The binder covers an exposed β-sheet edge on the flagellar protein FliL from Chromatiaceae, along with a tyrosine-rich patch of the sheet and the charged face of a neighbouring helix. All structures and binding effects here are computed predictions, not experimental findings.

The target sequence, possibly one domain of the protein: MIQGRMNSLLNLISAAPRVGLHSLLLTLALLLPATPGLAQAPLKITGNYPGYVSMGPYLIVNLASEDSAKYLRVEMDFYVLTAADNDVIQQHSVAIRDRLITLFGGRDMEALQSVEGRESLRKETLEALRETLSRMAGNPAIQDLYFTAFIMQ

The starting 71-residue minibinder: MDEFIEDIIRSGDPSFSESEGRDSRGRPYYYYAFTSNGTTVSLQTPLDPRVRRRNLRRFRRRYRRYRRRRR

Co-folded model of the target and the binder:
Amino acid sequence: MIQGRMNSLLNLISAAPRVGLHSLLLTLALLLPATPGLAQAPLKITGNYPGYVSMGPYLIVNLASEDSAKYLRVEMDFYVLTAADNDVIQQHSVAIRDRLITLFGGRDMEALQSVEGRESLRKETLEALRETLSRMAGNPAIQDLYFTAFIMQ
Amino acid sequence: MDEFIEDIIRSGDPSFSESEGRDSRGRPYYYYAFTSNGTTVSLQTPLDPRVRRRNLRRFRRRYRRYRRRRR
């Protein structure tokens, strides 16, 4: 004795899951992973001092150009005197990278095509990072820096 | 390592440049750059032998990659 009343209820249930693709996962994914892992983890950094230490992963920013969007990919090394200076750099790596994004973003690509333009930017970058670290940590930490890769494309 | 730079110069690549500068502490360093298909690749390297060797090795790899032509 099978009755047709069950068909009506199944239609209501199957209709509800069709909207189950919630975009909410996509909108909130940015909030969860963004904060705790980036700011705090001082790594055990071994090495010989004075010496050269890497900034970390390369940085990509947009450049200003007449034609279209152009990009700068940059890697740099810092010359540091002590392990304590390197510790300051590592403890403030997010602030350093944020400062670099602001400093490099939107720069005129034409101005950076010359040796003089890139050298001027190197000097400006050194001063900016030393100022930032002096304010945040009381230690400018970085003696000099070098663009070990500077790729405009 | 300087042989690679001399080879580029001998090859006559018109986009390749080399110059010497001084950092903010007066220490010498070298600039190298080339352009290929609208891409400019440059390197600033101090003269410390270990660092210079590492930096030139990486720059040479990029030069080969960006300058590669199919035959």
């Amino acid at each position: 004795m099978i009755q047709g009343r069950m068909n009506s209820l199944l239609n209501l249930i199957s209709a509800a899951p069709r909207v189950g693709l919630h975009s909410l996962l996509l909108t909130l994914a940015l909030l969860l992973p963004a904060t705790p892992g980036l700011a705090q983890a001082p790594l055990k950094i071994t090495g010989n001092y004075p010496g050269y230490v890497s900034m970390g992963p390369y940085l990509i920013v947009n450049l200003a150009s007449e034609d279209s969007a152009k990009y700068l990919r940059v890697e740099m090394d810092f010359y540091v005197l002590t392990a304590a200076d390197n510790d300051v750099i590592q403890q403030h790596s997010v602030a350093i990278r944020d400062r670099l994004i602001t400093l490099f973003g939107g720069r005129d690509m034409e101005a950076l095509q010359s040796v003089e333009g890139r050298e001027s930017l190197r000097k400006e970058t050194l001063e900016a990072l030393r100022e930032t670290l002096s304010r945040m940590a009381g230690n400018p930490a970085i003696q000099d820096l070098y663009f070990t890769a500077f790729i405009m494309q | 390592m300087d042989e690679f730079i001399e080879d580029i110069i001998r090859s006559g690549d018109p986009s390749f440049s080399e110059s010497e500068g001084r950092d903010s502490r007066g220490r010498p360093y070298y600039y190298y750059a080339f352009t290929s298909n609208g891409t400019t690749v440059s390197l600033q390297t101090p003269l410390d032998p270990r660092v210079r060797r590492r930096n030139l090795r990486r720059f040479r790899r990029r030069y080969r990659r960006y300058r590669r032509r199919r035959r």

The binder's third strand extends the target's sheet, with Thr40, Ser42 and Gln44 making backbone hydrogen bonds to target Met152, Phe150 and Phe147. Its second strand faces the target helix, while its loops and second helix reach over the sheet. Each design is made from the parent, the best sequence so far, and compared with it.

R27L+D48I is expected to leave affinity about unchanged, so the parent stays. Leu27 gives up the arginine's packing against target Tyr79, while Ile48 rests on target Tyr52 as the aspartate does. Binder Arg25 picks up hydrogen bonds to both tyrosines, which may offset the loss.

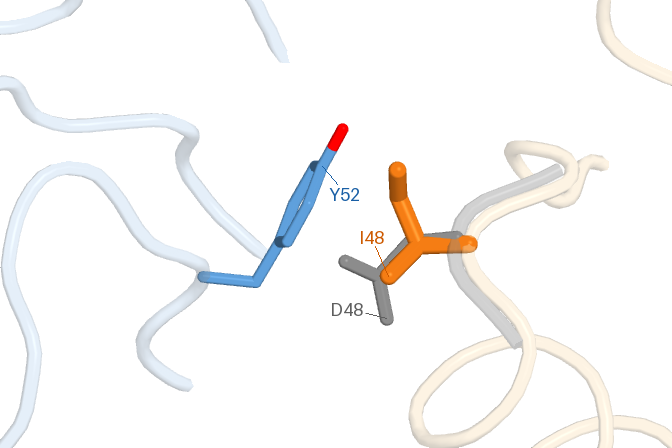
D48I beside target Tyr52, with the old side chain in gray, the new one in orange and the target in blue. Each close-up shows one of several predicted models, with close polar atoms joined by dashes; only those that persist from model to model count as bonds in the text.

R58H+Y66S underperforms badly in silico. In the parent's second helix, Arg58 only grazes target Glu75, and Tyr66 brushes target Ile151 and Gln153; neither replacement keeps a lasting contact. Such light contacts hardly explain so large a drop, and the two swaps cannot be separated here.

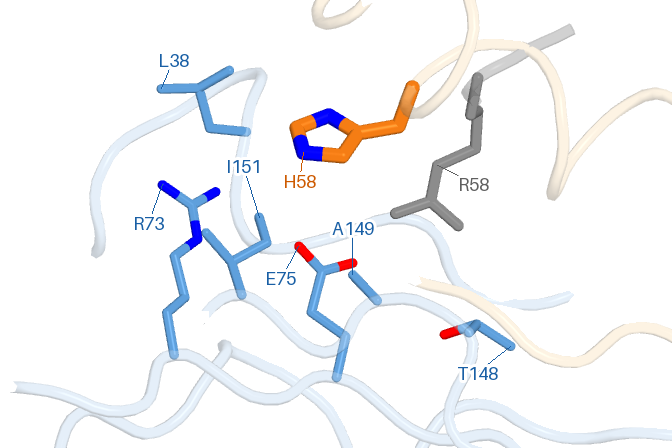
R58H with target residues including Arg73, Glu75 and Thr148.

Y29Q+S42K is expected to reduce affinity sharply. Binder Tyr29 normally hydrogen-bonds to target Glu119 and Arg122, and binder Ser42 to target Arg118 and the Phe150 backbone. The variant cannot be placed reliably, so its contacts are unknown. A long, positive lysine beside target Arg118 could disrupt the strand pairing, though losing the aromatic ring may also matter.

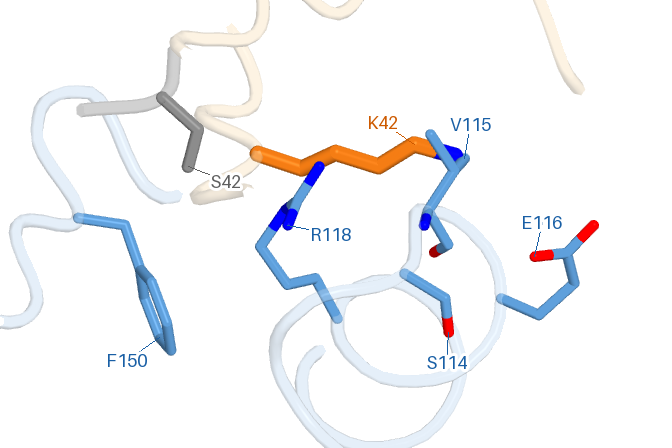
S42K laid onto the parent's pose, near target Val115, Arg118 and Phe150.

Y29F outperforms the parent in silico and is carried forward. Removing the hydroxyl costs the hydrogen bonds to target Glu119 and Arg122, but the ring still lies against target Arg122 and Tyr146, and binder Gln44 now also meets that arginine. The ring seems to be the useful part: a partly buried hydroxyl may not earn back the cost of shedding water.

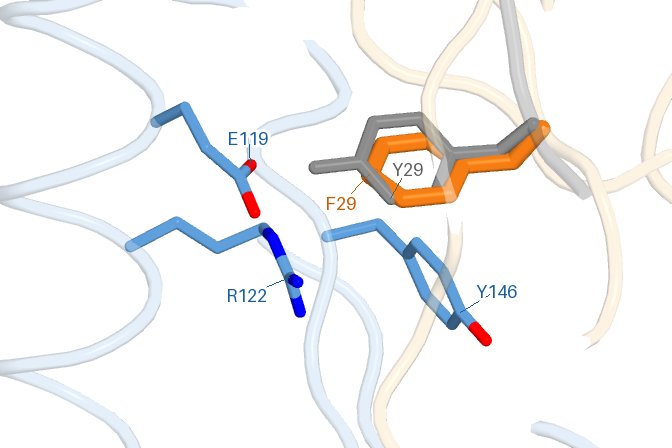
Y29F among target Glu119, Arg122 and Tyr146.

With A33F+T40S, a large loss of affinity is expected. Where Ala33 just reaches target Arg118, Phe33 presses against it and against target Gln113, Ser114 and Val115. Ser40 keeps its pairing with target Met152 but trades a hydrogen bond to target Gln113 for one to Arg118. Binder Ser42 loses a bond to the target Phe150 backbone, so the added bulk may be unsettling the neighbouring strand.

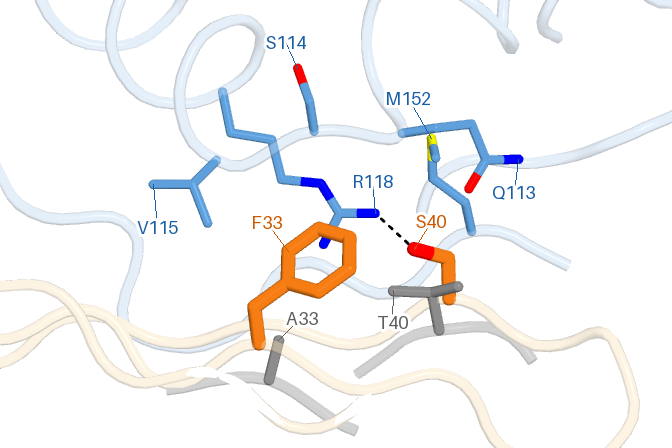
A33F+T40S with target Gln113, Ser114, Val115, Arg118 and Met152.

Y31E+R50P is expected to enhance affinity, and both swaps join the parent. Tyr31 leans on target Val115 and hydrogen-bonds to target Glu119, whereas Glu31 forms a salt bridge with target Arg118. Position 50 makes no lasting contact either way, though proline often suits the start of a helix. The pose shifts: binder Ser42 loses hydrogen bonds, while binder Asp48 gains one to target Tyr52 and binder Arg62 one to the target Thr148 backbone. The charge pairing is an appealing explanation, but neither swap is tested alone.

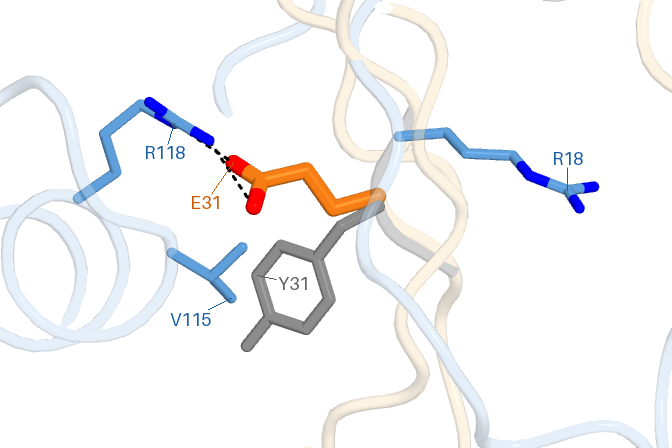
Y31E near target Val115 and Arg118, with the old binder laid onto the new pose.

E6Q+R52F performs about level with the parent in silico and is not kept. Both are helical binder positions that stay off the target before and after. The pose moves and binder Gln44 gains packing on target Tyr146, to no evident benefit.

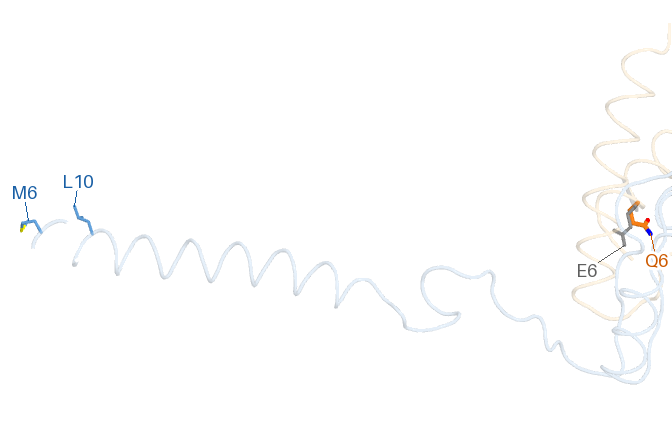
E6Q with target Met6 and Leu10.

L43K alone underperforms by a wide margin in silico. Like the leucine, this third-strand lysine lies against target Thr148, but the binder shifts, its Asp48 and Val51 stop packing on target Tyr52, and its Arg62 loses the bond to the target backbone. A flexible, charged side chain probably fits poorly where leucine helps seat the binder.

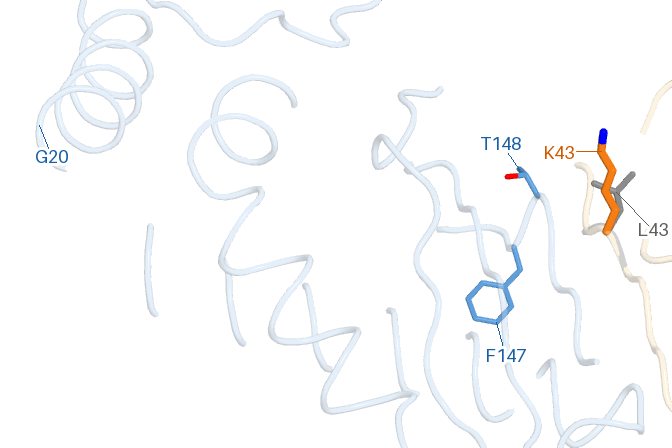
L43K beside target Gly20, Phe147 and Thr148.

D2F+Y32F is expected to reduce affinity greatly. Neither the first-helix position nor the second-strand one holds the target, before or after. Yet binder Leu43 slides from target Thr148 to Ala149, and packing around target Tyr52 is lost. The effect looks indirect, and the contacts do not identify its source.

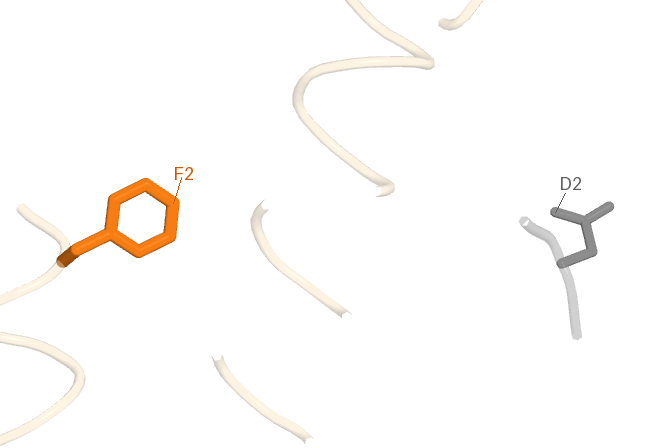
D2F, with the old binder laid onto the new pose and no target residue close enough to draw.

F16D+R25Y also underperforms heavily in silico. Loop residue 25 leaves target Tyr79 for target Gln143 and Asp144, and in the altered pose binder Ser24 loses a hydrogen bond to that aspartate and binder Phe29 comes off target Arg122. Binder position 16 has no stable target contact in either form, although replacing phenylalanine with a charge could disturb the binder's own fold.

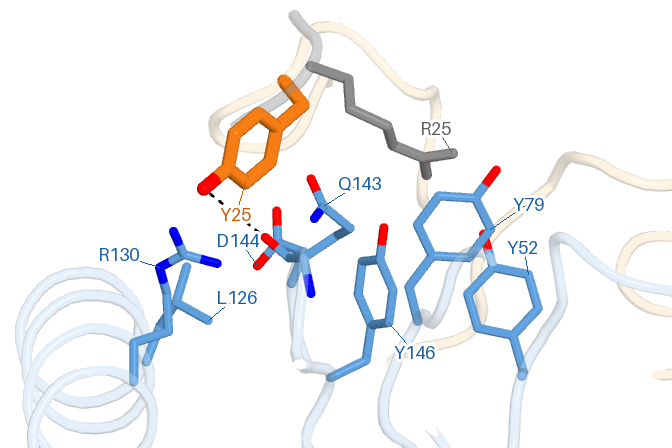
R25Y with target residues including Tyr79, Gln143 and Asp144.

For S17A, no appreciable change in affinity is expected, and the parent stands. Neither serine nor alanine engages the target from this loop. A salt bridge appears between binder Arg58 and target Glu75 without tipping the balance.

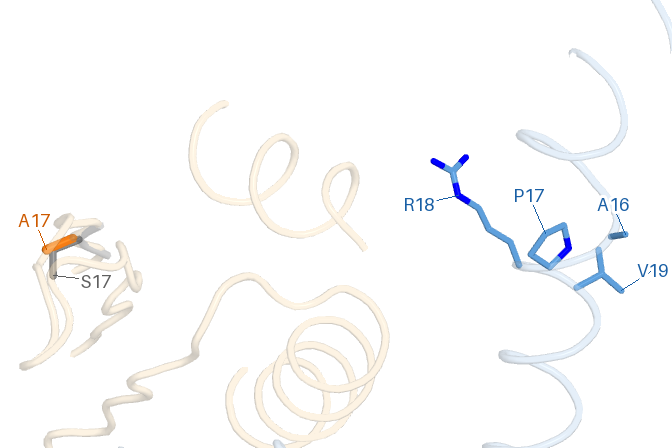
S17A near target Ala16, Pro17, Arg18 and Val19.

Y32K+L43F underperforms severely in silico. In the parent, Leu43 sits on target Thr148 and Tyr32 has no steady partner on the target. The variant yields no trustworthy pose, so crowding by Phe43 and disruption of the binder's sheet by Lys32 are both only possibilities.

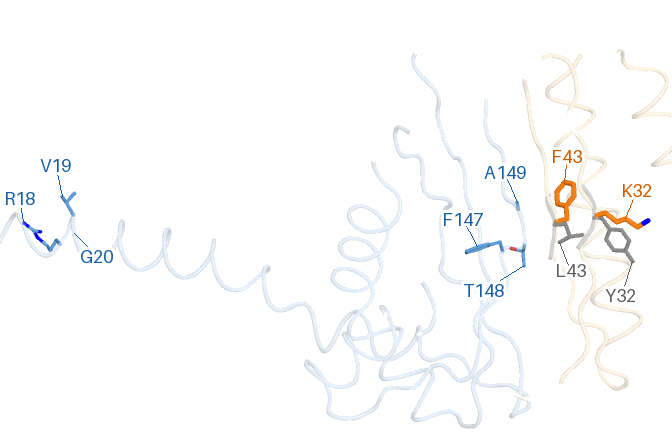
Y32K+L43F with target residues including Phe147, Thr148 and Ala149.

R25K+F59N is expected to reduce affinity steeply. Lys25 keeps the charge but loses arginine's packing on target Tyr79 and merely skims target Gln143, while binder Asp48 lets go of target Tyr52 as the pose changes. Arginine's flat guanidinium may suit the tyrosine patch particularly well. However, binder position 59, off the target in both designs, may need its phenylalanine to support the second helix.

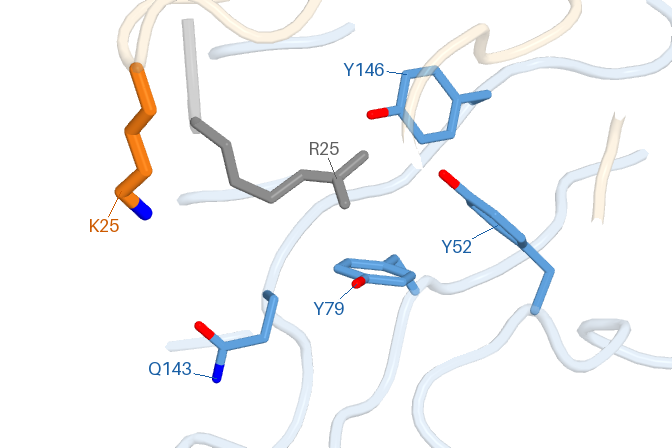
R25K among target Tyr52, Tyr79, Gln143 and Tyr146.

E18Y+R61T roughly matches the parent in silico and is set aside. These binder loop and helix positions have no persistent target contact with either side chain. The bridge from binder Arg58 to target Glu75 appears again, still without a net gain.

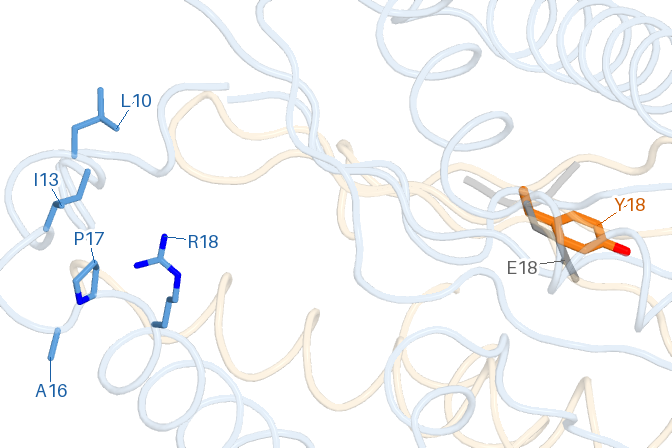
E18Y with target residues including Ile13, Pro17 and Arg18.

A33S+T40S is expected to leave affinity much as it is, and the parent is retained. Ser33 grazes target Arg118 just as alanine does. Ser40 loses the hydrogen bond to target Gln113 but preserves the pairing and packing with target Met152. Since T40S is tolerated here, phenylalanine is the likelier cause of the A33F+T40S result, although the parents differ.

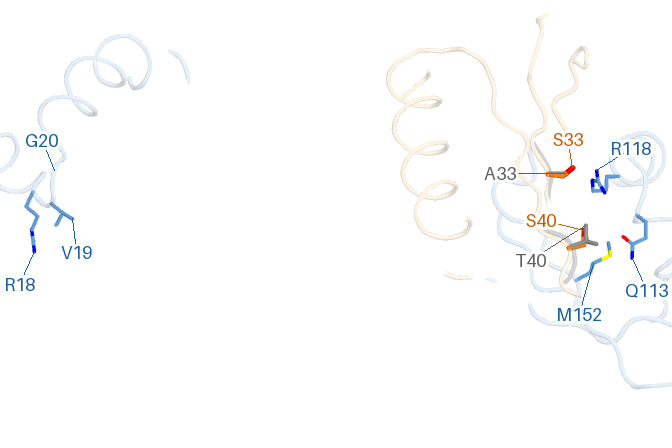
A33S+T40S with target residues including Gln113, Arg118 and Met152.

A33L+F34T strongly underperforms in silico. Leu33 makes no more of target Arg118 than alanine does, and binder position 34 stays out of contact. The binder moves, taking its Ser42 off target Arg118 and its Ser19 off target Val115. This fits a need for a small residue at 33, though losing Phe34 could equally weaken the fold.

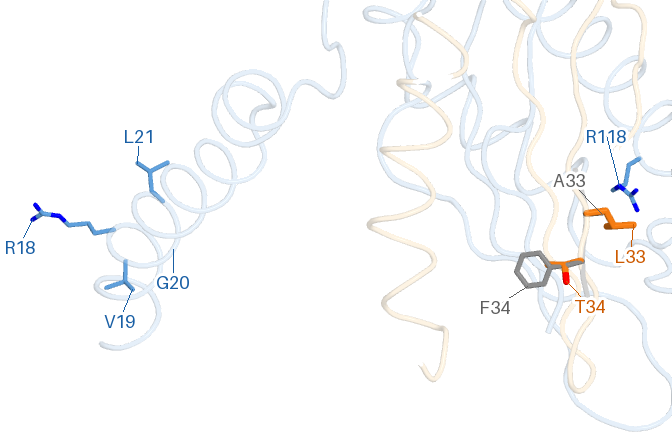
A33L+F34T with target residues including Val19, Leu21 and Arg118.

R58Y on its own is expected to reduce affinity substantially. Neither side chain has a steady target contact, but the pose shifts and binder Arg62, one helical turn away, loses its hold on target Thr148 and Ala149. A new salt bridge from binder Arg52 to target Asp77 does not compensate. Together with the design containing R58H, this suggests that arginine helps position the helix, perhaps through loose attraction to target Glu75.

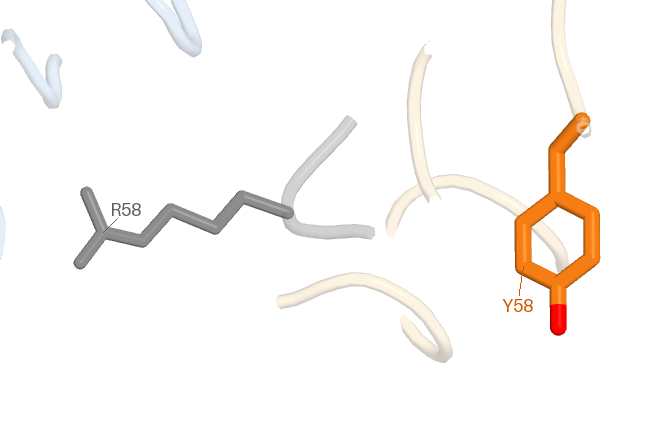
R58Y, with the old binder laid onto the new pose and no target residue within drawing range.

L43Y underperforms markedly in silico. The tyrosine reaches target Ala149 as well as Thr148, but in the shifted pose binder Arg62 loses its contacts with both and ends up near the like-charged target Arg73. The ring appears to gain its extra contact at the helix's expense.

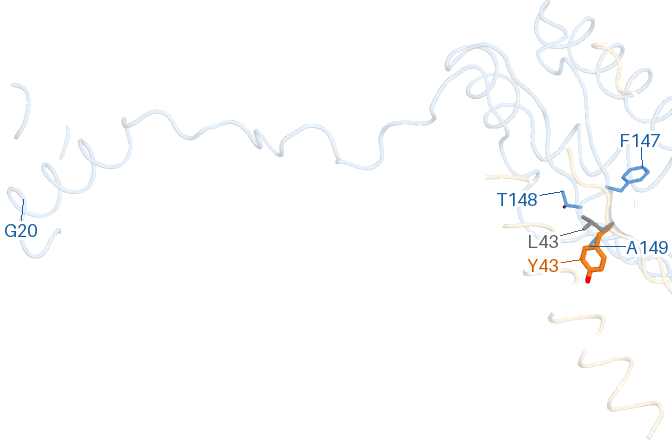
L43Y beside target Phe147, Thr148 and Ala149.

The best design overall is Y29F+Y31E+R50P, which far outperforms the start in silico and has a confidently predicted interface.

Its sequence: MDEFIEDIIRSGDPSFSESEGRDSRGRPFYEYAFTSNGTTVSLQTPLDPPVRRRNLRRFRRRYRRYRRRRR

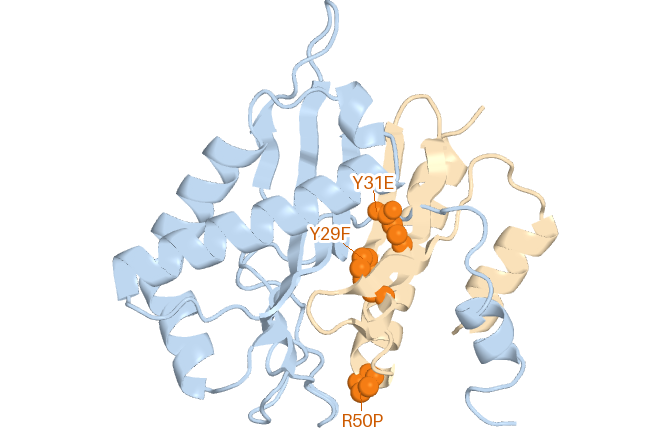
The final complex, with the target in pale blue, the binder in pale orange and the side chains of Y29F+Y31E+R50P as orange spheres.

The predictions favor a binder that pairs its backbone at 40, 42 and 44 with the target's edge strand and secures both flanks. Toward the target helix, they favor phenylalanine at binder position 29, against target Arg122 and Tyr146, and glutamate at 31, opposite target Arg118, the latter supported only in company with Pro50. Across the sheet, the best model has binder Asp23 and Ser24 hydrogen-bonding to target Tyr146 and Asp144, binder Arg25 on target Tyr79, and binder Pro46, Asp48 and Val51 around target Tyr52. From the binder's second helix, Arg54 reaches target Asp77 and Arg62 the target Thr148 backbone.

The clearest things to preserve in the binder are Leu43 and Arg58, where single swaps are very costly in silico. Paired swaps argue more tentatively for small residues at 33 and 42, and against stripping aromatics that may support the fold. Extra contact from a larger side chain is a poor guide here, since it repeatedly comes with the loss of contacts elsewhere.